# Variants of a minibinder against the phosphomevalonate dehydratase small subunit

The starting design is an 80-residue minibinder that lays two helices against the small subunit of phosphomevalonate dehydratase from Thermococcus sibiricus. All structures and binding outcomes here are computed, and none has been measured.

Target sequence: MRLKGRKIFGGKVRGTALVSRRPLSFLGGVDPNTGVIIDVESDIRGENVKDKILVFPRGKGSTVGSYIVYQLKKNGVAPKAIVVEEAETIVATGAIIAGIPMVDKIDTSKIRSGQIIEVDADKGEVNVEE

Starting binder sequence: QKLNPNGISDESFYLLRLAREMSEDFAVELKEKVRAVERTGSREKAEQTATEIEQHGEIMIEFAKAIRRQLEKDAALAAQ

The two are predicted to dock like this:
């Protein structure tokens, strides 16, 4: 199944999807040292974003959340790629400065946690295997 | 269109607009944080505000690097 969206930051990667159905906060919501989701409001609290294709509708919270995305990359615990329904300033900035492939305008209801997906951000595409 | 007549891509324009939006959004947040410090006199809130200013500065430095990298890609494409 191939989903078409918009390139935010280029790259082509394949990995396991980790899907949140709720907006995700990075500042105070993801631990930059471990990659663990610590936001008590998150439906994926306790999961680790490291090396996952992180899928969620949009970011929320402070614009300093972009710094957290950057720190995740510097600490080696960042997601492989980011897939969202709507890029907003926080996550788009974070992905760009961290160099994380990112696509938006994706219907994330078509993706489930644990699925193997390929993100071809250069084409703005997400391919859901199986 | 990948490039305009002056050799600047849509990607470069997106990055410039995103940098503007980030600065505007941070200014709104900073205004509210300064108001909170003024209302409470909290040294802890003032120190946290300084930390967030520093973190925003690091984001903007990385943004400038990202913009320059994209402009270099634009220039290479224009030279073909």
């Amino acid at each position: 199944m191939r989903l078409k969206g918009r390139k935010i930051f280029g790259g082509k990667v394949r990995g396991t999807a980790l899907v949140s159905r709720r907006p995700l906060s990075f500042l105070g919501g993801v631990d930059p040292n471990t990659g663990v989701i610590i936001d008590v409001e998150s439906d994926i609290r306790g999961e680790n974003v490291k090396d996952k294709i992180l899928v969620f509708p949009r970011g929320k919270g402070s614009t300093v959340g972009s710094y957290i995305v950057y720190q995740l990359k510097k600490n080696g615990v960042a997601p492989k790629a980011i897939v969202v329904e709507e890029a907003e300033t926080i996550v788009a900035t974070g992905a760009i400065i961290a160099g994380i492939p990112m696509v938006d305008k994706i219907d994330t209801s078509k993706i489930r946690s644990g699925q193997i997906i390929e993100v071809d951000a250069d084409k703005g595409e997400v391919n859901v295997e199986e | 269109q990948k490039l305009n007549p002056n050799g600047i891509s849509d990607e470069s324009f997106y990055l410039l607009r995103l940098a503007r939006e980030m600065s505007e959004d941070f200014a709104v947040e900073l205004k509210e944080k300064v108001r909170a410090v003024e209302r409470t006199g909290s040294r802890e809130k003032a120190e946290q505000t300084a930390t967030e200013i520093e973190q925003h500065g690091e984001i903007m430095i990385e943004f400038a690097k990202a913009i320059r990298r994209q402009l270099e890609k634009d220039a290479a494409l224009a030279a073909q």

On binder helix 1, Leu15, Leu18 and Met22 cover target Thr89, Ala92, Thr93 and Ile96, while Glu29 hydrogen-bonds to target Ser62 and Thr63. Helix 2 runs along target Val64, Tyr67, Tyr70 and Ile97. Each step mutates the current lead, initially the starting design. Residues belong to the binder unless labelled as the target's.

1. The Y14L+E29H+Q55E variant is predicted to bind far less tightly than the current lead. No reliable pose emerges. Losing the Glu29 hydrogen bonds to target Ser62 and Thr63 is a plausible cause, although the three mutations are not separated.

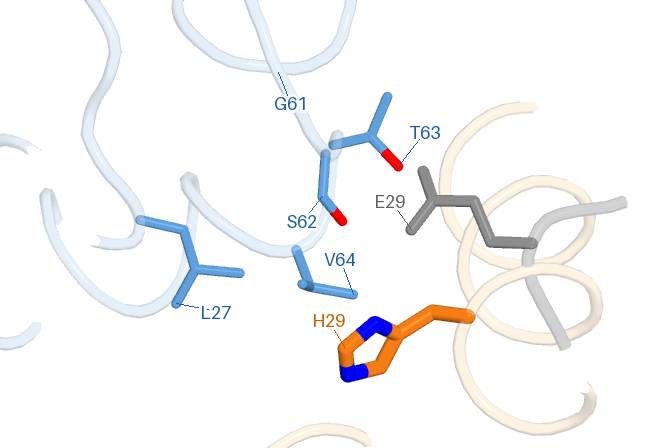
E29H near target Ser62 and Thr63, with the old side chain gray, the new one orange and target residues blue. Each close-up shows one of several predicted models, with close polar atoms joined by dashes; the text counts only contacts that most of the models share.

2. Introducing D25E+Q55F+I59V leaves predicted affinity about the same. The longer Glu25 reaches a hydrogen bond with target Thr89. Phe55 still lies against target Val64 and Tyr67, and the smaller Val59 retains target Ser66, Tyr67 and Ile97.

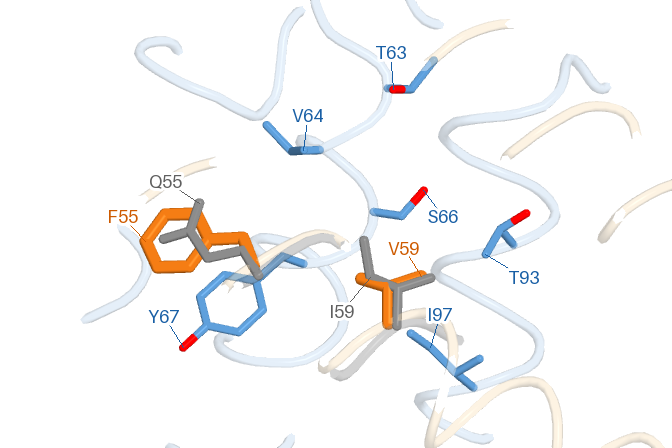
I59V and Q55F beside target Val64, Ser66, Tyr67 and Ile97.

3. With P5E+E52F+I59V on the binder, computed binding is sharply down. The binder's placement becomes uncertain, so contacts offer no explanation. Loop residue Pro5 has no stable target contact in the lead, but its rigid ring may support the fold.

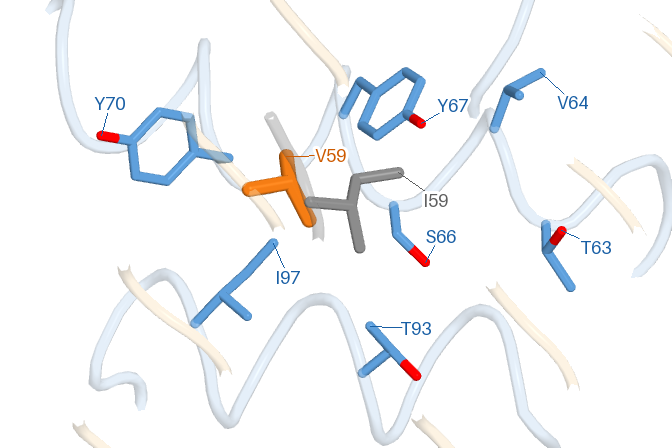
I59V among target Ser66, Tyr67 and Ile97.

4. L15M+Q55V+E58L has little effect on predicted binding. Met15 reaches target Phe9 as well as Ile96, and Val55 and Leu58 stay against target Tyr67. Packing lost elsewhere, including that of Glu52 on target Val64, may offset the gain.

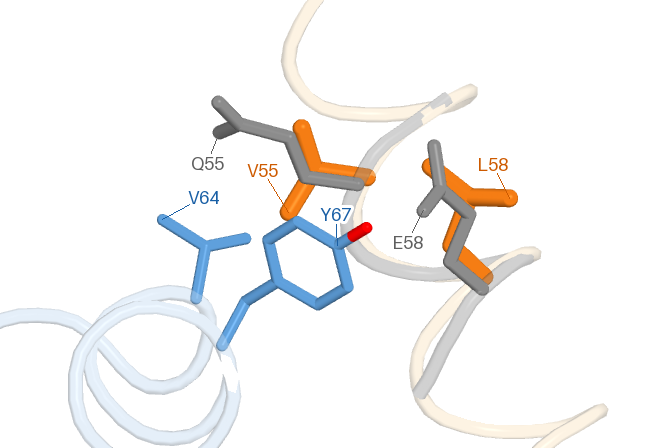
Q55V and E58L beside target Val64 and Tyr67.

5. The binder bearing E52M+F63T is expected to perform like the current lead. Met52 keeps the contact with target Val64. Threonine only grazes target Thr93, where Phe63 rested, suggesting that the aromatic ring is dispensable.

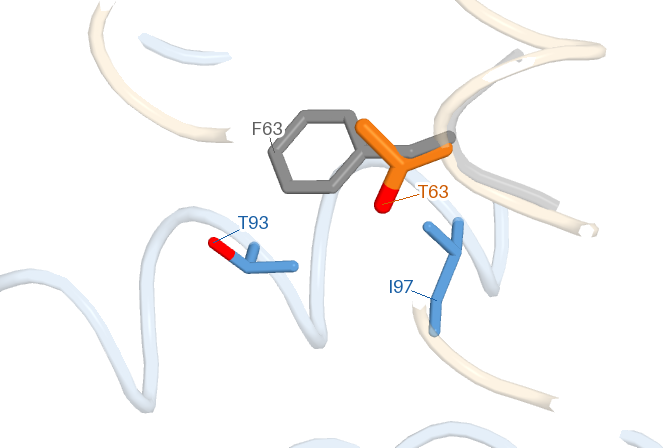
F63T near target Thr93 and Ile97.

6. The D25A+E62D variant is predicted to bind much less tightly than the current lead. No dependable complex is modelled. Shortening both side chains may cost the Asp25 contact with target Thr63 and the Glu62 hydrogen bond to target Tyr70.

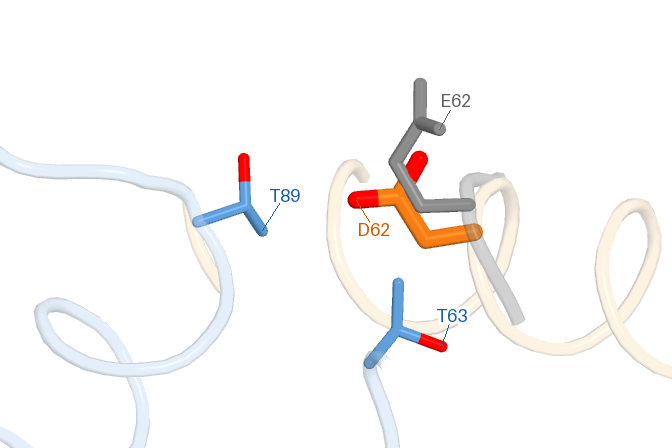
E62D, with the old binder overlaid on the new pose and target Thr63 and Thr89 drawn.

7. Introducing L18Y+Q55F+F63Q roughly preserves modelled affinity. Tyr18 stays on target Ala92 but trades target Thr89 for Ile96, while Phe55 and Gln63 keep their predecessors' partners. Glu29 loses one hydrogen bond to target Thr63 without evident net cost.

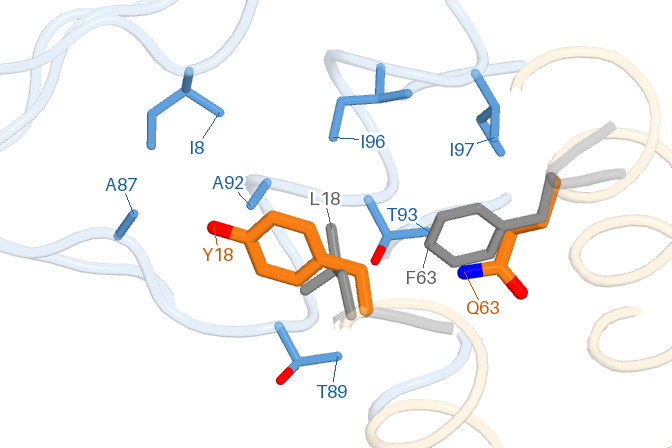
L18Y and F63Q near target Thr89, Ala92, Thr93 and Ile96.

8. With E11Q+L15M on the binder, predicted binding is up, and this variant becomes the current lead. Glu11 had no lasting contact, whereas Gln11 hydrogen-bonds to the backbone of target Ile8, in a strand. Met15 remains on target Ile96, Tyr14 settles against target Ile8, and Phe63 gains target Ile96 and Ile97. An amide can donate a hydrogen bond where a carboxylate cannot, which may help, though neither mutation is tested alone.

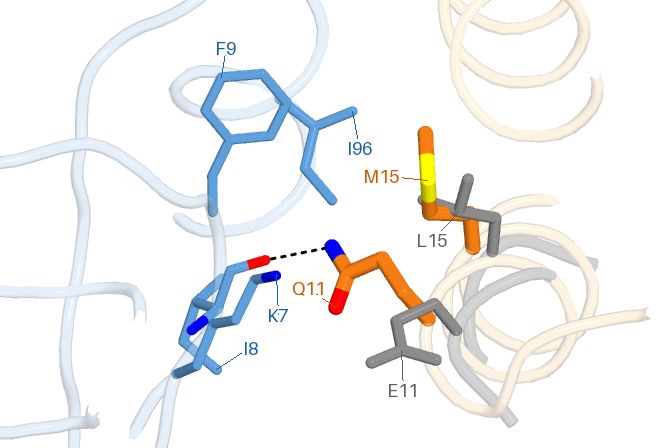
E11Q and L15M beside target Lys7, Ile8, Phe9 and Ile96.

9. D25Q+E52F+F63L slightly improves computed binding and is carried forward. Gln25 keeps the lead's hydrogen bond to target Thr89 and adds packing on target Thr63. Phe52 gives target Val64 a nonpolar neighbour in place of a charge, while the smaller Leu63 retains only target Ile97. Met15 also gains target Phe9, and Glu21 bonds to target Thr89, so the benefit may be distributed.

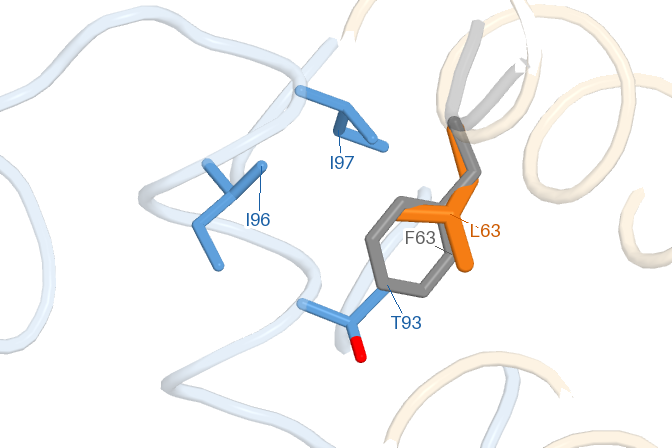
F63L beside target Thr93, Ile96 and Ile97.

10. The binder bearing E29N+E62K+L63A is predicted to fall far below the current lead. Its pose is unresolved. The mutations remove both glutamates that bond to target Ser62, Thr63 and Tyr70 and shrink a partner of target Ile97, probably loosening both helices' hold.

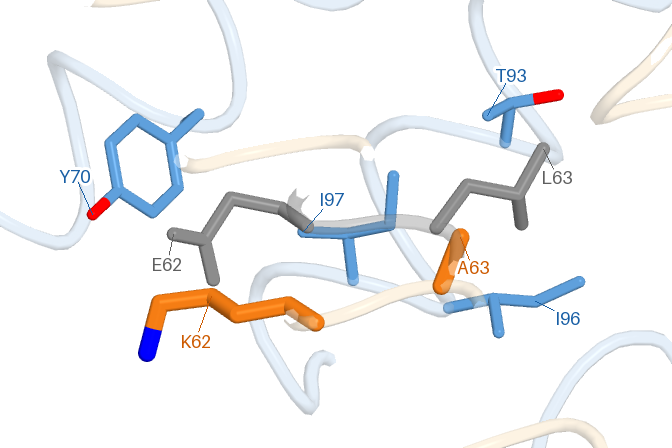
E62K and L63A near target Tyr70 and Ile97.

11. The Q25I+F52H+I59V variant is expected to bind slightly more tightly and becomes the current lead. Ile25 exchanges a hydrogen bond to target Thr89 for packing, which threonine's methyl group can support. His52 stays on target Val64 and adds a hydrogen bond to target Thr63 that a phenyl ring cannot supply. Val59 gives up target Val64 but keeps its other partners, and Met22 gains target Ile90.

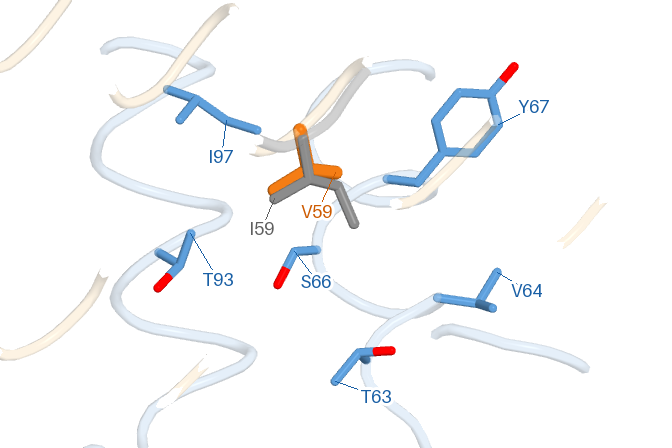
I59V with target Val64, Ser66, Tyr67 and Ile97.

12. Introducing H52F+E62N+K73R keeps predicted affinity about level. Phe52 lacks the histidine's bond to target Thr63, and Arg73 only brushes target Phe9. Asn62 reproduces the glutamate's contacts with target Tyr70 and Ile97, suggesting that no charge is needed there.

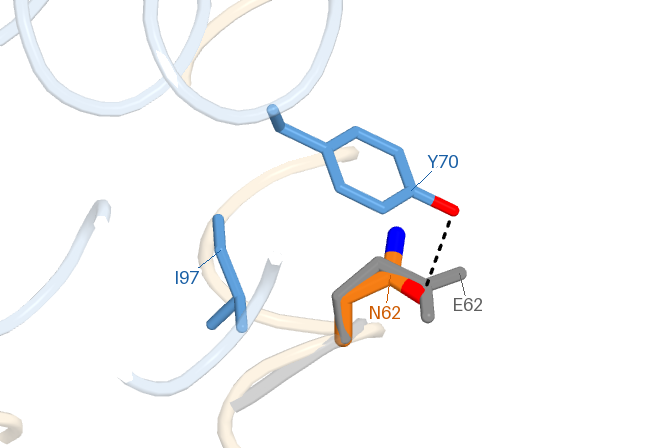
E62N beside target Tyr70 and Ile97.

13. With E58V+E62P on the binder, modelled binding is flat. Val58 swaps a salt bridge with target Lys74 for packing on target Tyr67 and Tyr70. Pro62 loses the hydrogen bond to target Tyr70 but keeps the packing, although proline generally strains a helix.

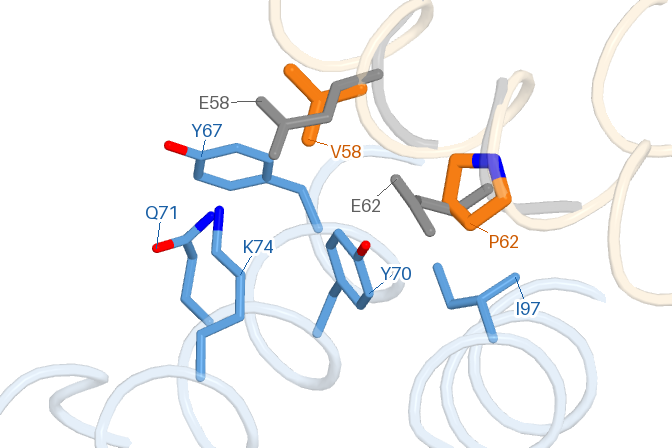
E58V and E62P near target Tyr67, Tyr70, Lys74 and Ile97.

14. Q1E+Q11V+E62M has no clear effect on predicted binding. Val11 gives up the backbone bond to target Ile8, perhaps offset by a new salt bridge from Glu1 to target Lys7. Met62 covers target Tyr70 and Ile97 without the former hydrogen bond.

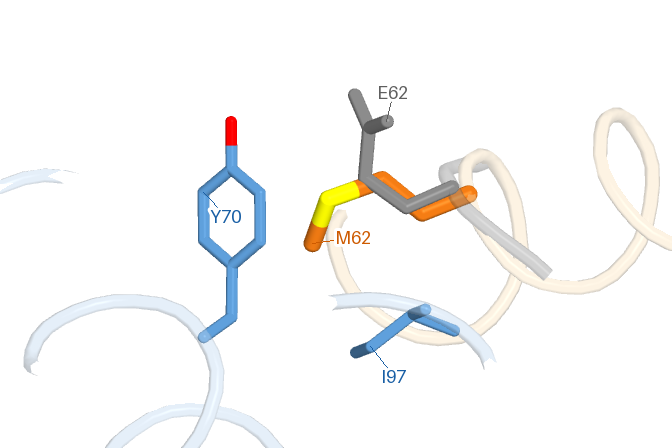
E62M beside target Tyr70 and Ile97.

15. The binder bearing Q11M+I25K+E58V is computed to perform like the current lead. Met11 rests on target Lys7 instead of bonding to target Ile8. Lys25 maintains contact with target Thr63 and Thr89, presumably through its aliphatic stem, and Val58 again trades the salt bridge for packing.

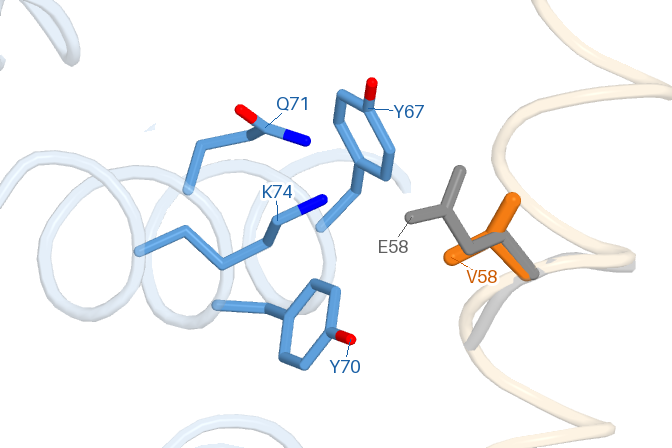
E58V near target Tyr67, Tyr70 and Lys74.

16. The M15Y+E29H+E58Q variant is predicted to bind less tightly than the current lead. His29 only skims target Ser62 and loses the hydrogen bonds to target Thr63. Tyr15 loses target Phe9, and Gln58 forgoes the bridge to target Lys74. Those last two losses are tolerated in step 15, which points toward position 29.

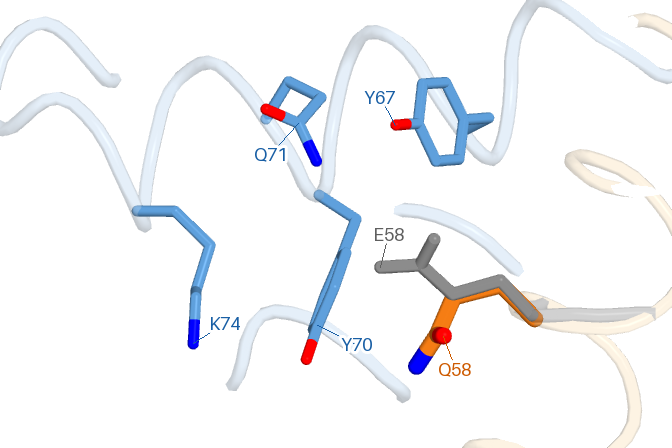
E58Q near target Tyr67, Tyr70 and Lys74.

17. Introducing V59S+E62W+A66V greatly lowers predicted affinity. Ser59 hydrogen-bonds to target Ser66 and the backbone of target Tyr67 but loses the valine's packing, including that on target Ile97. Trp62 keeps the glutamate's contacts, and Val66 meets target Ile96. A small polar residue probably fills the site at 59 poorly, though the added bulk at 62 and 66 may also contribute.

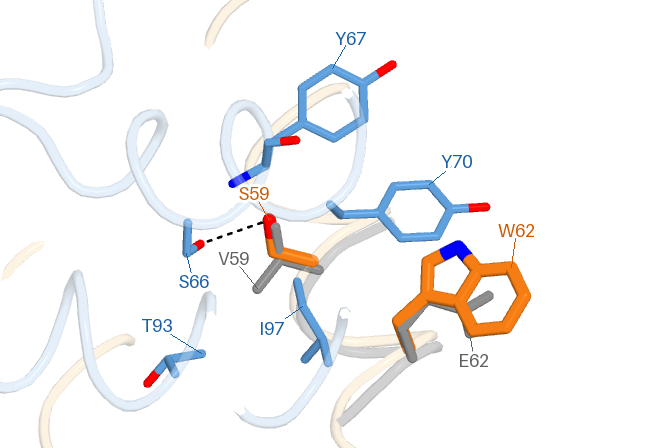
V59S and E62W among target Ser66, Tyr67, Tyr70 and Ile97.

18. With M15I+E58T+V59Y on the binder, expected binding is essentially unchanged. Tyr59 leaves the valine's partners to pack against and hydrogen-bond to target Thr63, while His52 loses its contacts. Ile15 keeps only target Ile96. Thr58 exchanges the salt bridge for target Tyr67 and Tyr70, possibly compensating.

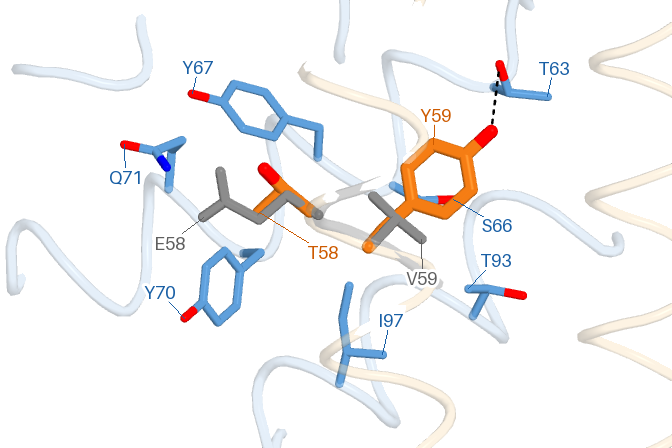
V59Y and E58T near target Thr63, Tyr67 and Tyr70.

19. Y14L+I25L+L63F makes little difference to predicted binding. Leu14 keeps target Ile8 but loses target Ile96, Leu25 adds target Ile90, and Phe63 adds target Thr93 and Ile96. The wider packing brings no evident net benefit.

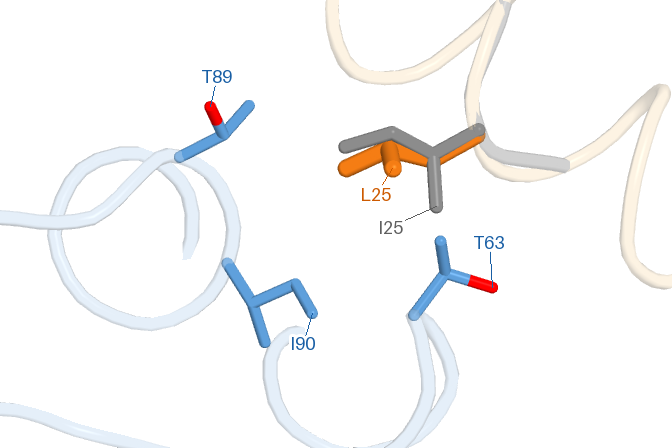
I25L beside target Thr63, Thr89 and Ile90.

The best design overall is the lead from step 11, which carries E11Q+L15M+D25I+E52H+I59V+F63L and is predicted to bind far better than the start.

Final binder sequence: QKLNPNGISDQSFYMLRLAREMSEIFAVELKEKVRAVERTGSREKAEQTATHIEQHGEVMIELAKAIRRQLEKDAALAAQ

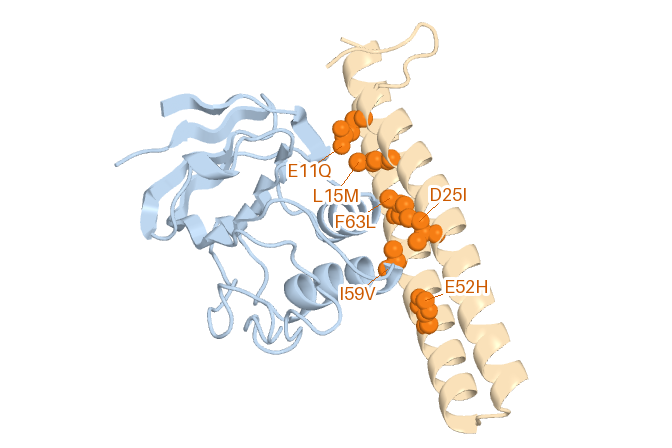
The final complex, with the target pale blue, the binder pale orange and side chains that differ from the start as orange spheres.

Because mutations come in groups, preferences at single positions are inferences. On helix 1, the predictions favor Gln11 together with Met15 near target Ile8 and Phe9, and a largely nonpolar face of Tyr14, Met15, Leu18 and Met22 over the target helix from Thr89 to Ile96. Position 25 suits a side chain that packs on target Thr63 and Thr89, such as isoleucine or leucine. They also favor keeping Glu29 bonded to target Thr63, since every variant replacing it fares worse.

On helix 2, the predictions favor histidine or phenylalanine at 52 against target Val64, valine or isoleucine at 59 against target Tyr67 and Ile97, and a residue at 62 that covers target Tyr70 and Ile97, charged or not. Positions 55, 58 and 63 accept varied side chains. The choices to avoid are those seen only in variants with weaker predicted binding, chiefly histidine or asparagine at 29, serine at 59, alanine at 25 or 63, aspartate, lysine or tryptophan at 62, and glutamate in place of Pro5.